The target was a bacterial NIPSNAP domain-containing protein, possibly a single domain of it.

Target sequence: MFYEFRTYTCVPGKLPIVLKRFETATLALFEKHRIQRITPLFTVAVGEDNMQIKYVLQWESHEERDRAWSAFRADPGWQKALAESEKDGQVVVKISNELLAAAPFSLK

Starting minibinder sequence: SPLSRRERLARAVERAAREPDLDLFSIAYRIARAAGLKDDREIHEFVQAFVRRAGTDRERFLAYLKSRFGRQ

Folding the sequences together gives this model.
Amino acid sequence: MFYEFRTYTCVPGKLPIVLKRFETATLALFEKHRIQRITPLFTVAVGEDNMQIKYVLQWESHEERDRAWSAFRADPGWQKALAESEKDGQVVVKISNELLAAAPFSLK
Amino acid sequence: SPLSRRERLARAVERAAREPDLDLFSIAYRIARAAGLKDDREIHEFVQAFVRRAGTDRERFLAYLKSRFGRQ
């Protein structure tokens, strides 16, 4: 078991578009493909870079992760939602991620 | 006859390079699997070694993998 910490860096001014995509499509597709999100979606209220969305996923294995993301990327519902969100240009500059192990003593 | 470990790795890199939307950690995982690694901790160490050397840029990461495991 491990975690994936994801940070979306949005194009300036495009954060609302990306959030709307999460609300109307991405979160339901996470549930459909068993991509287990264990935190809220965070935005940066105060910070040096304030056009970011952050959240953490939980995975049982690399095999599960690879299969789930592959199915998500292939889903026509995702392809449509992505295309609609980007109809007027790019909205996400990059997605950064880290695979995290919990310190065992902190899992209670 | 079964492919050699080197040939399996080279093919895994070639297949991953053909999937433009495949993320780096999935790429590295598939190569680790082709190398015969099954334990997640071993896979993390394997993946981290490539990230340490090549960073997290997809194009640079793939170029490093091709130089390391590509066919001669």
């Amino acid at each position: 078991m491990f975690y994936e910490f994801r940070t979306y860096t949005c194009v300036p001014g495009k954060l609302p578009i990306v959030l709307k995509r999460f609300e109307t499509a991405t979160l339901a597709l996470f549930e459909k493909h068993r991509i287990q999100r264990i935190t809220p979606l965070f935005t940066v209220a105060v910070g040096e870079d304030n056009m970011q969305i952050k959240y953490v996923l939980q995975w049982e294995s690399h095999e599960e992760r690879d299969r789930a993301w592959s199915a998500f990327r292939a889903d026509p519902g995702w392809q449509k939602a992505l295309a609609e969100s980007e109809k007027d240009g790019q909205v996400v500059v990059k997605i950064s991620n880290e695979l995290l192990a919990a310190a065992p003593f902190s899992l209670k | 006859s079964p492919l050699s470990r080197r040939e399996r790795l080279a093919r895994a890199v070639e297949r991953a390079a053909r999937e433009p939307d495949l993320d780096l950690f999935s790429i590295a995982y598939r190569i680790a699997r082709a190398a015969g690694l099954k334990d997640d901790r071993e896979i993390h160490e394997f993946v981290q070694a490539f990230v340490r050397r090549a960073g997290t840029d997809r194009e640079r990461f793939l170029a490093y993998l091709k130089s390391r495991f590509g066919r001669q």

All structures and binding outcomes here are computed predictions, with no affinity measurements behind them.

## Round 1: Tyr29Arg

Tyr29Arg replaced a ring on the binder's second helix that rested against the target's His62, Glu63 and Asp66. The variant underperformed the starting design by a wide margin in silico. No reliable bound arrangement emerged. A positive charge might seem suited to those acidic neighbors, but the flat ring probably mattered more.

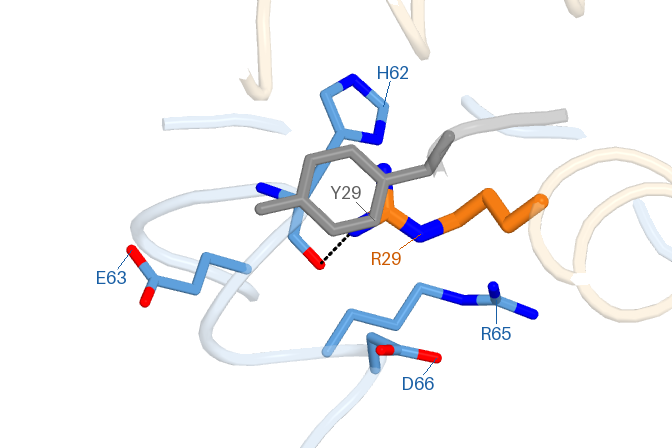
Tyr29Arg, with the old side chain gray, the new one orange, and target His62, Glu63, Arg65 and Asp66 blue. The close-ups each come from a single predicted structure, whose polar contacts are dashed; the text goes by what most predictions agree on, which may be fewer bonds.

## Round 2: Leu22His + Phe25Thr

The binder's loop residue Leu22 grazed target Asp66 and Arg73, while Phe25 on helix 2 lay against target Asn97, Glu98 and Leu99. The calculation strongly disfavored Leu22His + Phe25Thr. His22 hydrogen-bonded to target Arg73, and Thr25 touched target Arg65 and Leu99. Losing hydrophobic surface at position 25 may have outweighed the new bond, though neither swap was tested alone.

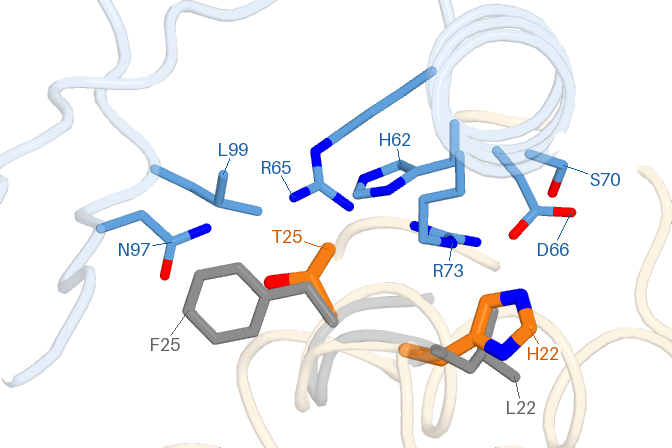
Leu22His + Phe25Thr near target Arg65, Asp66, Arg73, Asn97 and Leu99.

## Round 3: Phe25Lys + Asp40Lys

Lysines replaced the binder's Phe25, beside target Asn97, Glu98 and Leu99, and Asp40 on helix 3, which touched target His62. Predicted binding was far worse. The complex could not be modelled with confidence. A charge against the target's nonpolar Leu99 was one plausible cause, but either swap could have been responsible.

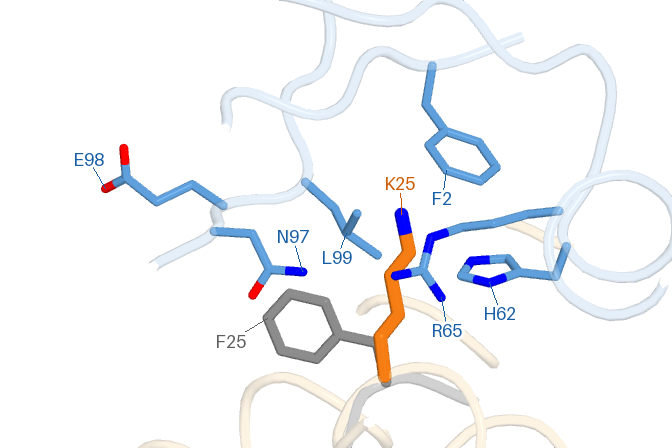
Phe25Lys near target Asn97, Glu98 and Leu99, with the variant overlaid on the earlier pose.

## Round 4: Tyr29Leu

Tyr29Leu put a branched, nonpolar side chain where the binder's ring met target His62, Glu63 and Asp66. It was predicted to bind much worse, leaving the starting sequence as the best design so far. Leu29 still reached target His62 and Asp66 but lost Glu63, suggesting that hydrophobicity could not substitute for tyrosine's shape and reach.

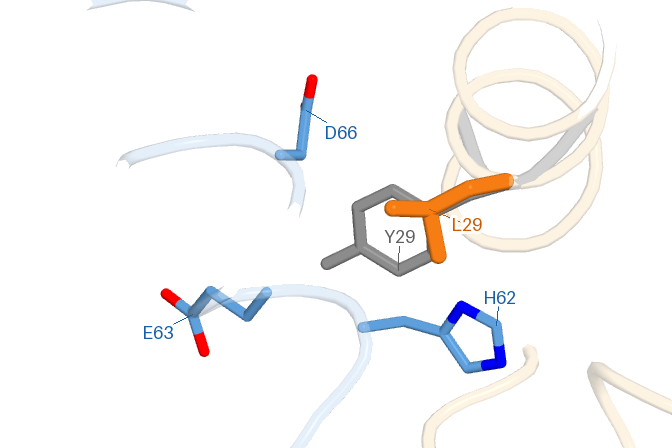
Tyr29Leu beside target His62, Glu63 and Asp66.

## Round 5: Asp21Ser + Asp40Glu

The binder's loop residue Asp21 made a backbone hydrogen bond with target Arg73, and Asp40 leaned on target His62. Asp21Ser + Asp40Glu outperformed the start in silico, and both swaps were carried forward.

Ser21 only brushed target Arg73, whereas Glu40 lay against target Ser61 and hydrogen-bonded to the backbone of His62. Binder Val47 also came into contact with that histidine. Glutamate's extra methylene probably brought its carboxylate within reach of the backbone, although the credit could not be divided between the swaps.

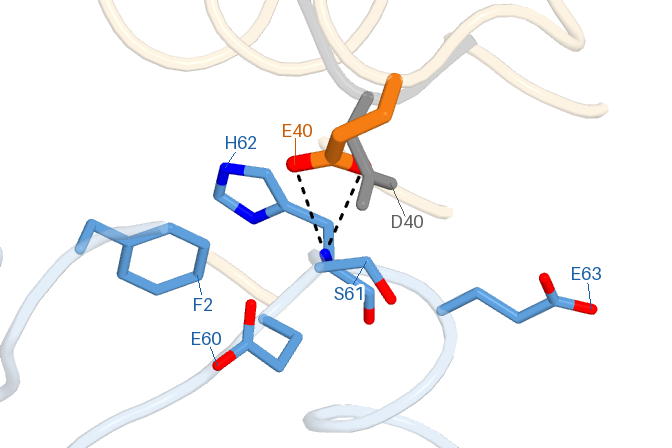
Asp40Glu near target Glu60, Ser61 and His62, with the old binder overlaid on the new pose.

## Round 6: Arg30Ile + Glu40Leu

Arg30Ile + Glu40Leu made two charged binder positions nonpolar. Arg30, on helix 2, had formed a salt bridge with target Asp66 and a hydrogen bond with Ser70, close to the like-charged Arg73; Glu40 had bonded to the target's His62 backbone. The pair was heavily disfavored by the calculation. No dependable pose was found, plausibly because hydrocarbon side chains cannot supply those polar bonds.

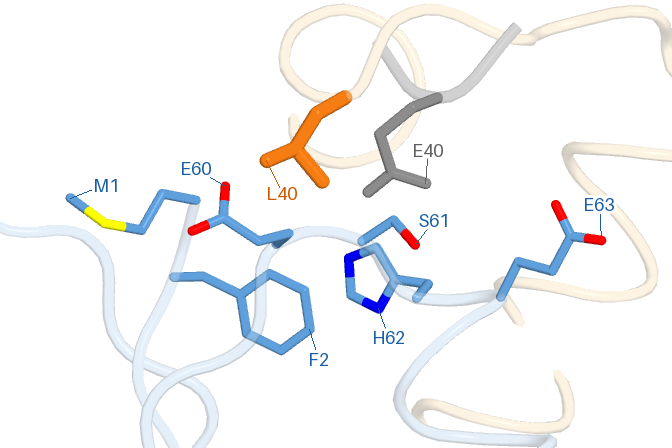
Glu40Leu near target Phe2, Glu60, Ser61 and His62.

## Round 7: Asp23Gln

Asp23Gln neutralized a binder loop residue that salt-bridged to target Arg65 and hydrogen-bonded to Asn97, but also sat near the target's negative Glu4. In silico, it greatly underperformed the best design so far. Gln23 kept only the bond to Asn97. The salt bridge was apparently worth more than any relief from repulsion.

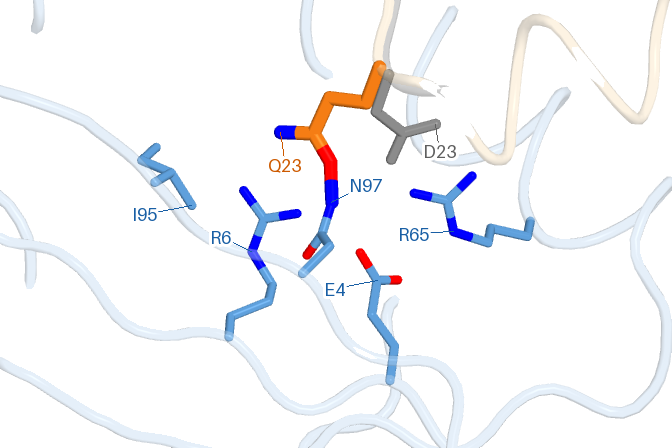
Asp23Gln among target Glu4, Arg65 and Asn97.

## Round 8: Leu24Ala + Ala54Gly

Leu24Ala + Ala54Gly trimmed residues on binder helices 2 and 3, neither in steady contact with the target. The calculation favored the pair, and both swaps were kept. The new residues made no lasting contact either, but binder Ser21 gained a hydrogen bond to target Arg73. A subtle shift in the binder's fold was possible, though the contacts did not establish a cause.

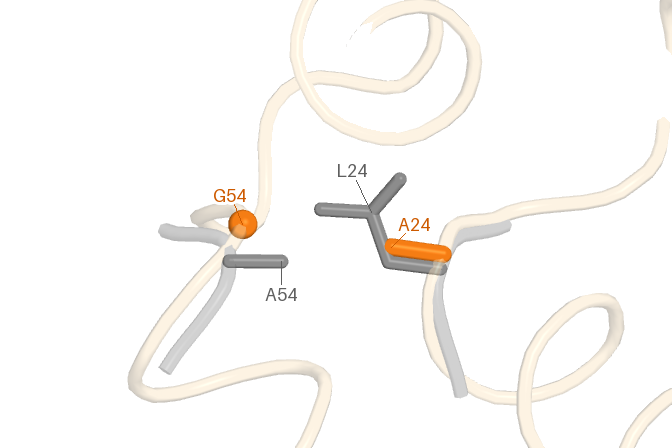
Leu24Ala + Ala54Gly, with no target residue near enough to draw.

## Round 9: Tyr29Arg + Val47Asn

Binder Tyr29 and Val47 both pressed against target His62, with the tyrosine also covering Glu63 and Asp66. Tyr29Arg + Val47Asn was predicted to bind far worse. The binder could not be placed reliably. Tyr29Arg had done the same alone, so this round revealed little about Val47Asn.

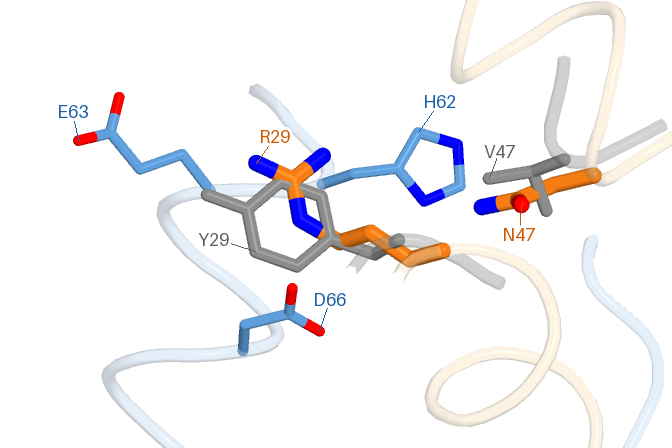
Tyr29Arg + Val47Asn around target His62, Glu63 and Asp66.

## Round 10: Glu40Gln + Val47Ser

Glu40Gln + Val47Ser altered binder helix 3, where Glu40 engaged target Ser61 and the His62 backbone, and Val47 touched His62. The variant underperformed badly in silico. Gln40 merely skimmed the surface, and Ser47 had no consistent partner. A looser hold around target His62 was the likely cost, with each swap's share unknown.

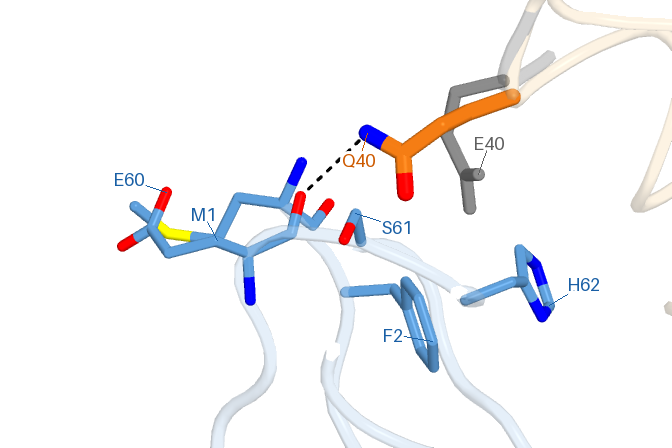
Glu40Gln near target Phe2, Ser61 and His62, with the old binder overlaid on the new pose.

## Round 11: Phe25Leu + Glu40Ser

At this stage binder Phe25 rested on target Asn97 and Leu99, and Glu40 still bonded to the target's His62 backbone. Phe25Leu + Glu40Ser was predicted to bind about as well as the best design so far and was not adopted.

Leu25 settled against target Arg65 and Leu99, and binder His44 and Gln48 also reached Leu99. Ser40 lost the backbone bond. Either both swaps were neutral, or a gain offset a loss.

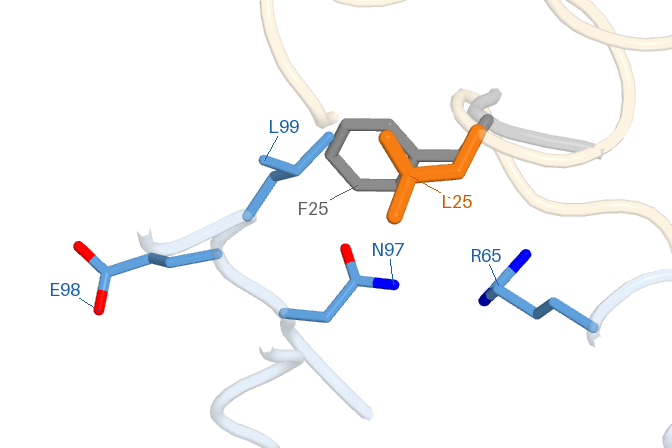
Phe25Leu beside target Arg65, Asn97, Glu98 and Leu99.

## Round 12: Phe25Leu

Phe25Leu alone replaced the binder ring lying on target Asn97 and Leu99. This variant was predicted to bind better and became the best design so far. Leu25 again met target Arg65 and Leu99, and binder His44 gained contact with Leu99, perhaps because the smaller hydrophobe allowed a closer fit. Comparison with the previous round implied that Glu40Ser had cancelled the benefit.

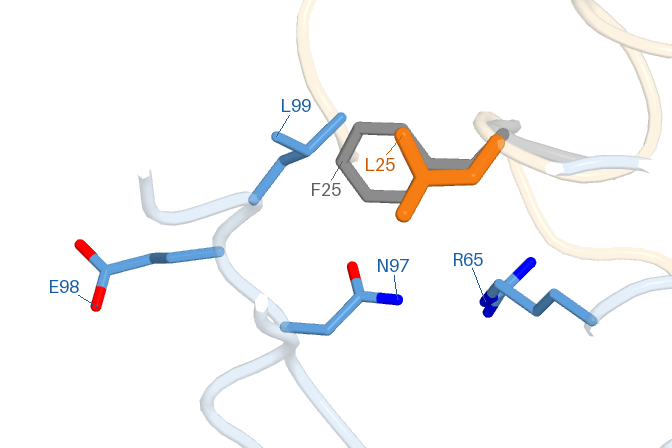
Phe25Leu with target Arg65, Asn97, Glu98 and Leu99.

## Round 13: Tyr29Asn + Arg30Asn

Asparagines replaced binder Tyr29, which covered target His62, Glu63 and Asp66, and binder Arg30, which bonded to target Asp66 and Ser70. The calculation disfavored them by a large margin. Asn29 touched His62 and hydrogen-bonded to Asp66, but Asn30 scarcely reached that aspartate. Short, neutral amides seemed unable to make up for the ring and the salt bridge together.

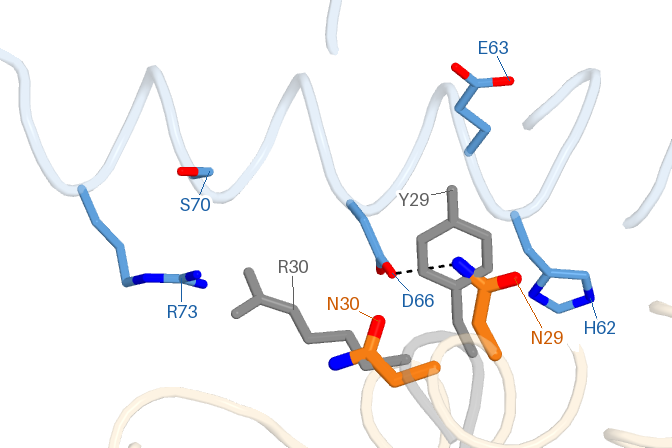
Tyr29Asn + Arg30Asn facing target His62, Glu63, Asp66 and Ser70.

## Round 14: Leu25Thr + Ser26Asp

On binder helix 2, Leu25 contacted target Arg65 and Leu99, while Ser26 hydrogen-bonded to target Arg65 and Asp66. With Leu25Thr + Ser26Asp, predicted binding was much worse.

Thr25 kept the same neighbors, and Asp26 formed salt bridges with target Arg65 and Arg73. However, binder Ser21 lost target Arg73, and binder His44 lost target Leu99. The new bridges may have come at the expense of existing contacts, or threonine may have been too small and polar.

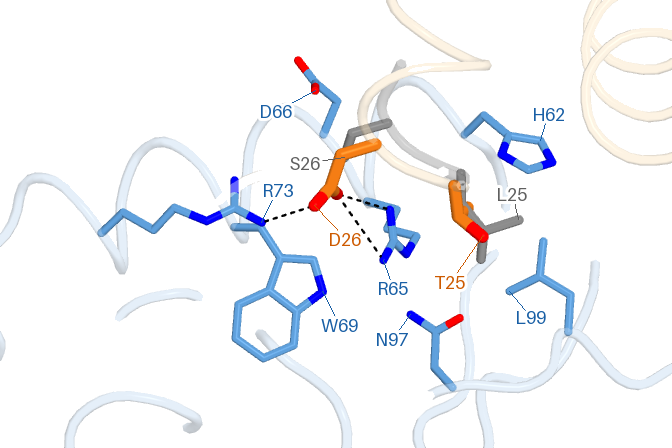
Leu25Thr + Ser26Asp among target Arg65, Asp66, Arg73 and Leu99.

## Round 15: Ser26Trp + His44Ser

Ser26Trp + His44Ser enlarged the binder serine bonded to target Arg65 and Asp66, and shrank the helix 3 histidine that touched target Phe2 and Leu99 and hydrogen-bonded to His62. The result underperformed severely in silico. No trustworthy complex was obtained. Crowding at position 26, a gap at position 44, or both could have been the reason.

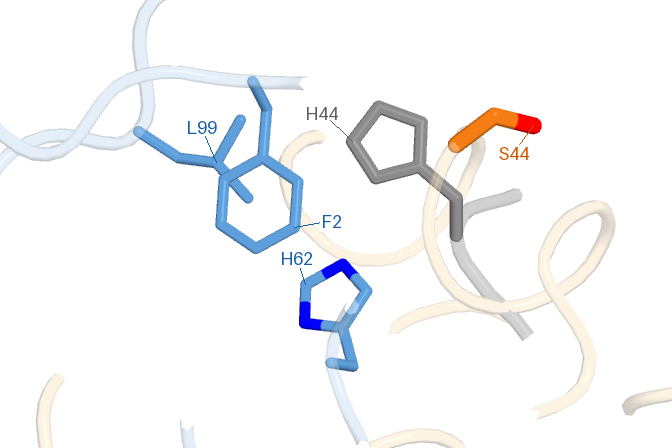
His44Ser near target Phe2, His62 and Leu99, with the variant overlaid on the earlier pose.

## Round 16: Glu40Val + His44Phe

Binder Glu40 and His44 each hydrogen-bonded to target His62, and His44 also lay against target Phe2 and Leu99. Glu40Val + His44Phe was strongly disfavored by the calculation. Phe44 retained the nonpolar contacts, but the hydrogen bonds vanished, Val40 hardly met the target, and binder Ile43 lost its contact with His62. This patch appeared to need polar partners as well as bulk.

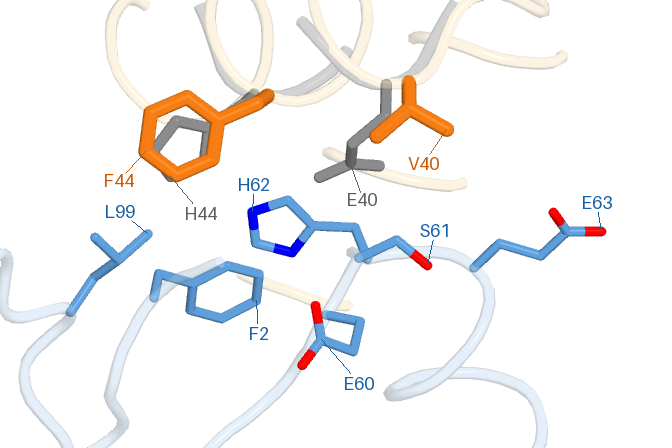
Glu40Val + His44Phe near target Phe2, Ser61, His62 and Leu99.

## Round 17: Leu25Asp

Leu25Asp introduced an acid where the binder's leucine sat against target Arg65 and Leu99. The variant was predicted to bind far worse than the best design so far. Asp25 hydrogen-bonded to target Asn97 and still touched Leu99, but formed no salt bridge with Arg65, and binder His44 lost contact with Leu99. Shielding a carboxylate from water beside a nonpolar residue probably cost more than the new bond returned.

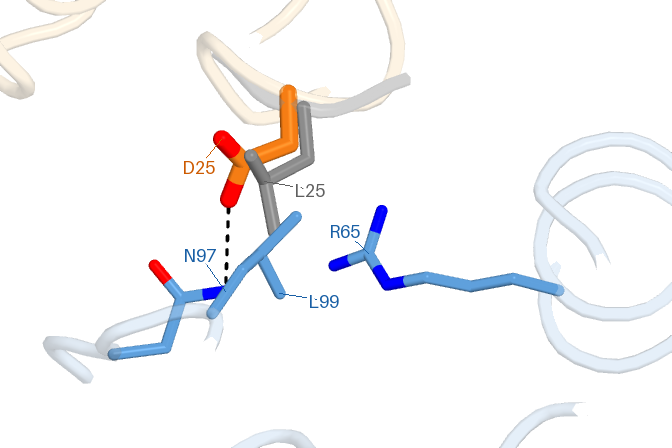
Leu25Asp beside target Arg65, Asn97 and Leu99.

## The final design and what the predictions favored

The overall best came from round 12 and carried Asp21Ser + Leu24Ala + Phe25Leu + Asp40Glu + Ala54Gly. It was predicted to bind far better than the start, with a confidently modelled interface.

Final sequence: SPLSRRERLARAVERAAREPSLDALSIAYRIARAAGLKDEREIHEFVQAFVRRGGTDRERFLAYLKSRFGRQ

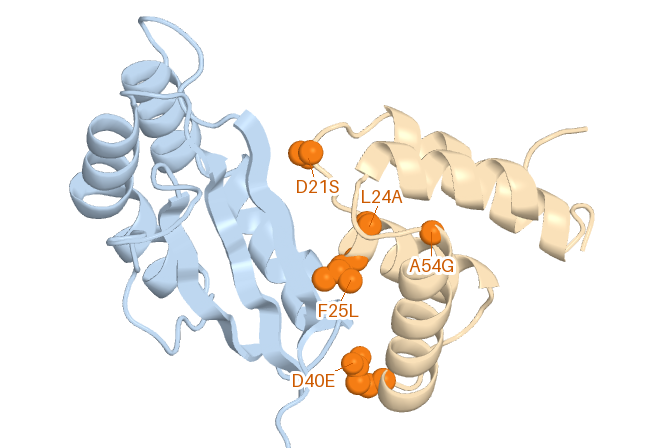
The final complex, with the target pale blue, the binder pale orange and side chains that differ from the start as orange spheres.

The predictions favored a binder that surrounded target His62, using an aromatic Tyr29, a long acidic Glu40 reaching the backbone, a hydrogen-bonding His44 ring, and nonpolar Ile43 and Val47. Against target Leu99, they preferred a medium-sized hydrophobe at position 25, with leucine ahead of phenylalanine.

Along the target's charged helix, the favored design paired binder Asp23 with target Arg65, the small Ser26 with target Arg65 and Asp66, the long, positive Arg30 with target Asp66 and Ser70, and Ser21 with target Arg73. The evidence was clearest at binder positions 23, 25, 29 and 40; the others changed only in pairs, and Ile43 was never varied.

The calculation argued against replacing Tyr29, neutralizing Asp23, giving up Glu40, or making position 25 polar or charged. It also tended to disfavor new hydrogen bonds or salt bridges gained at the cost of existing packing.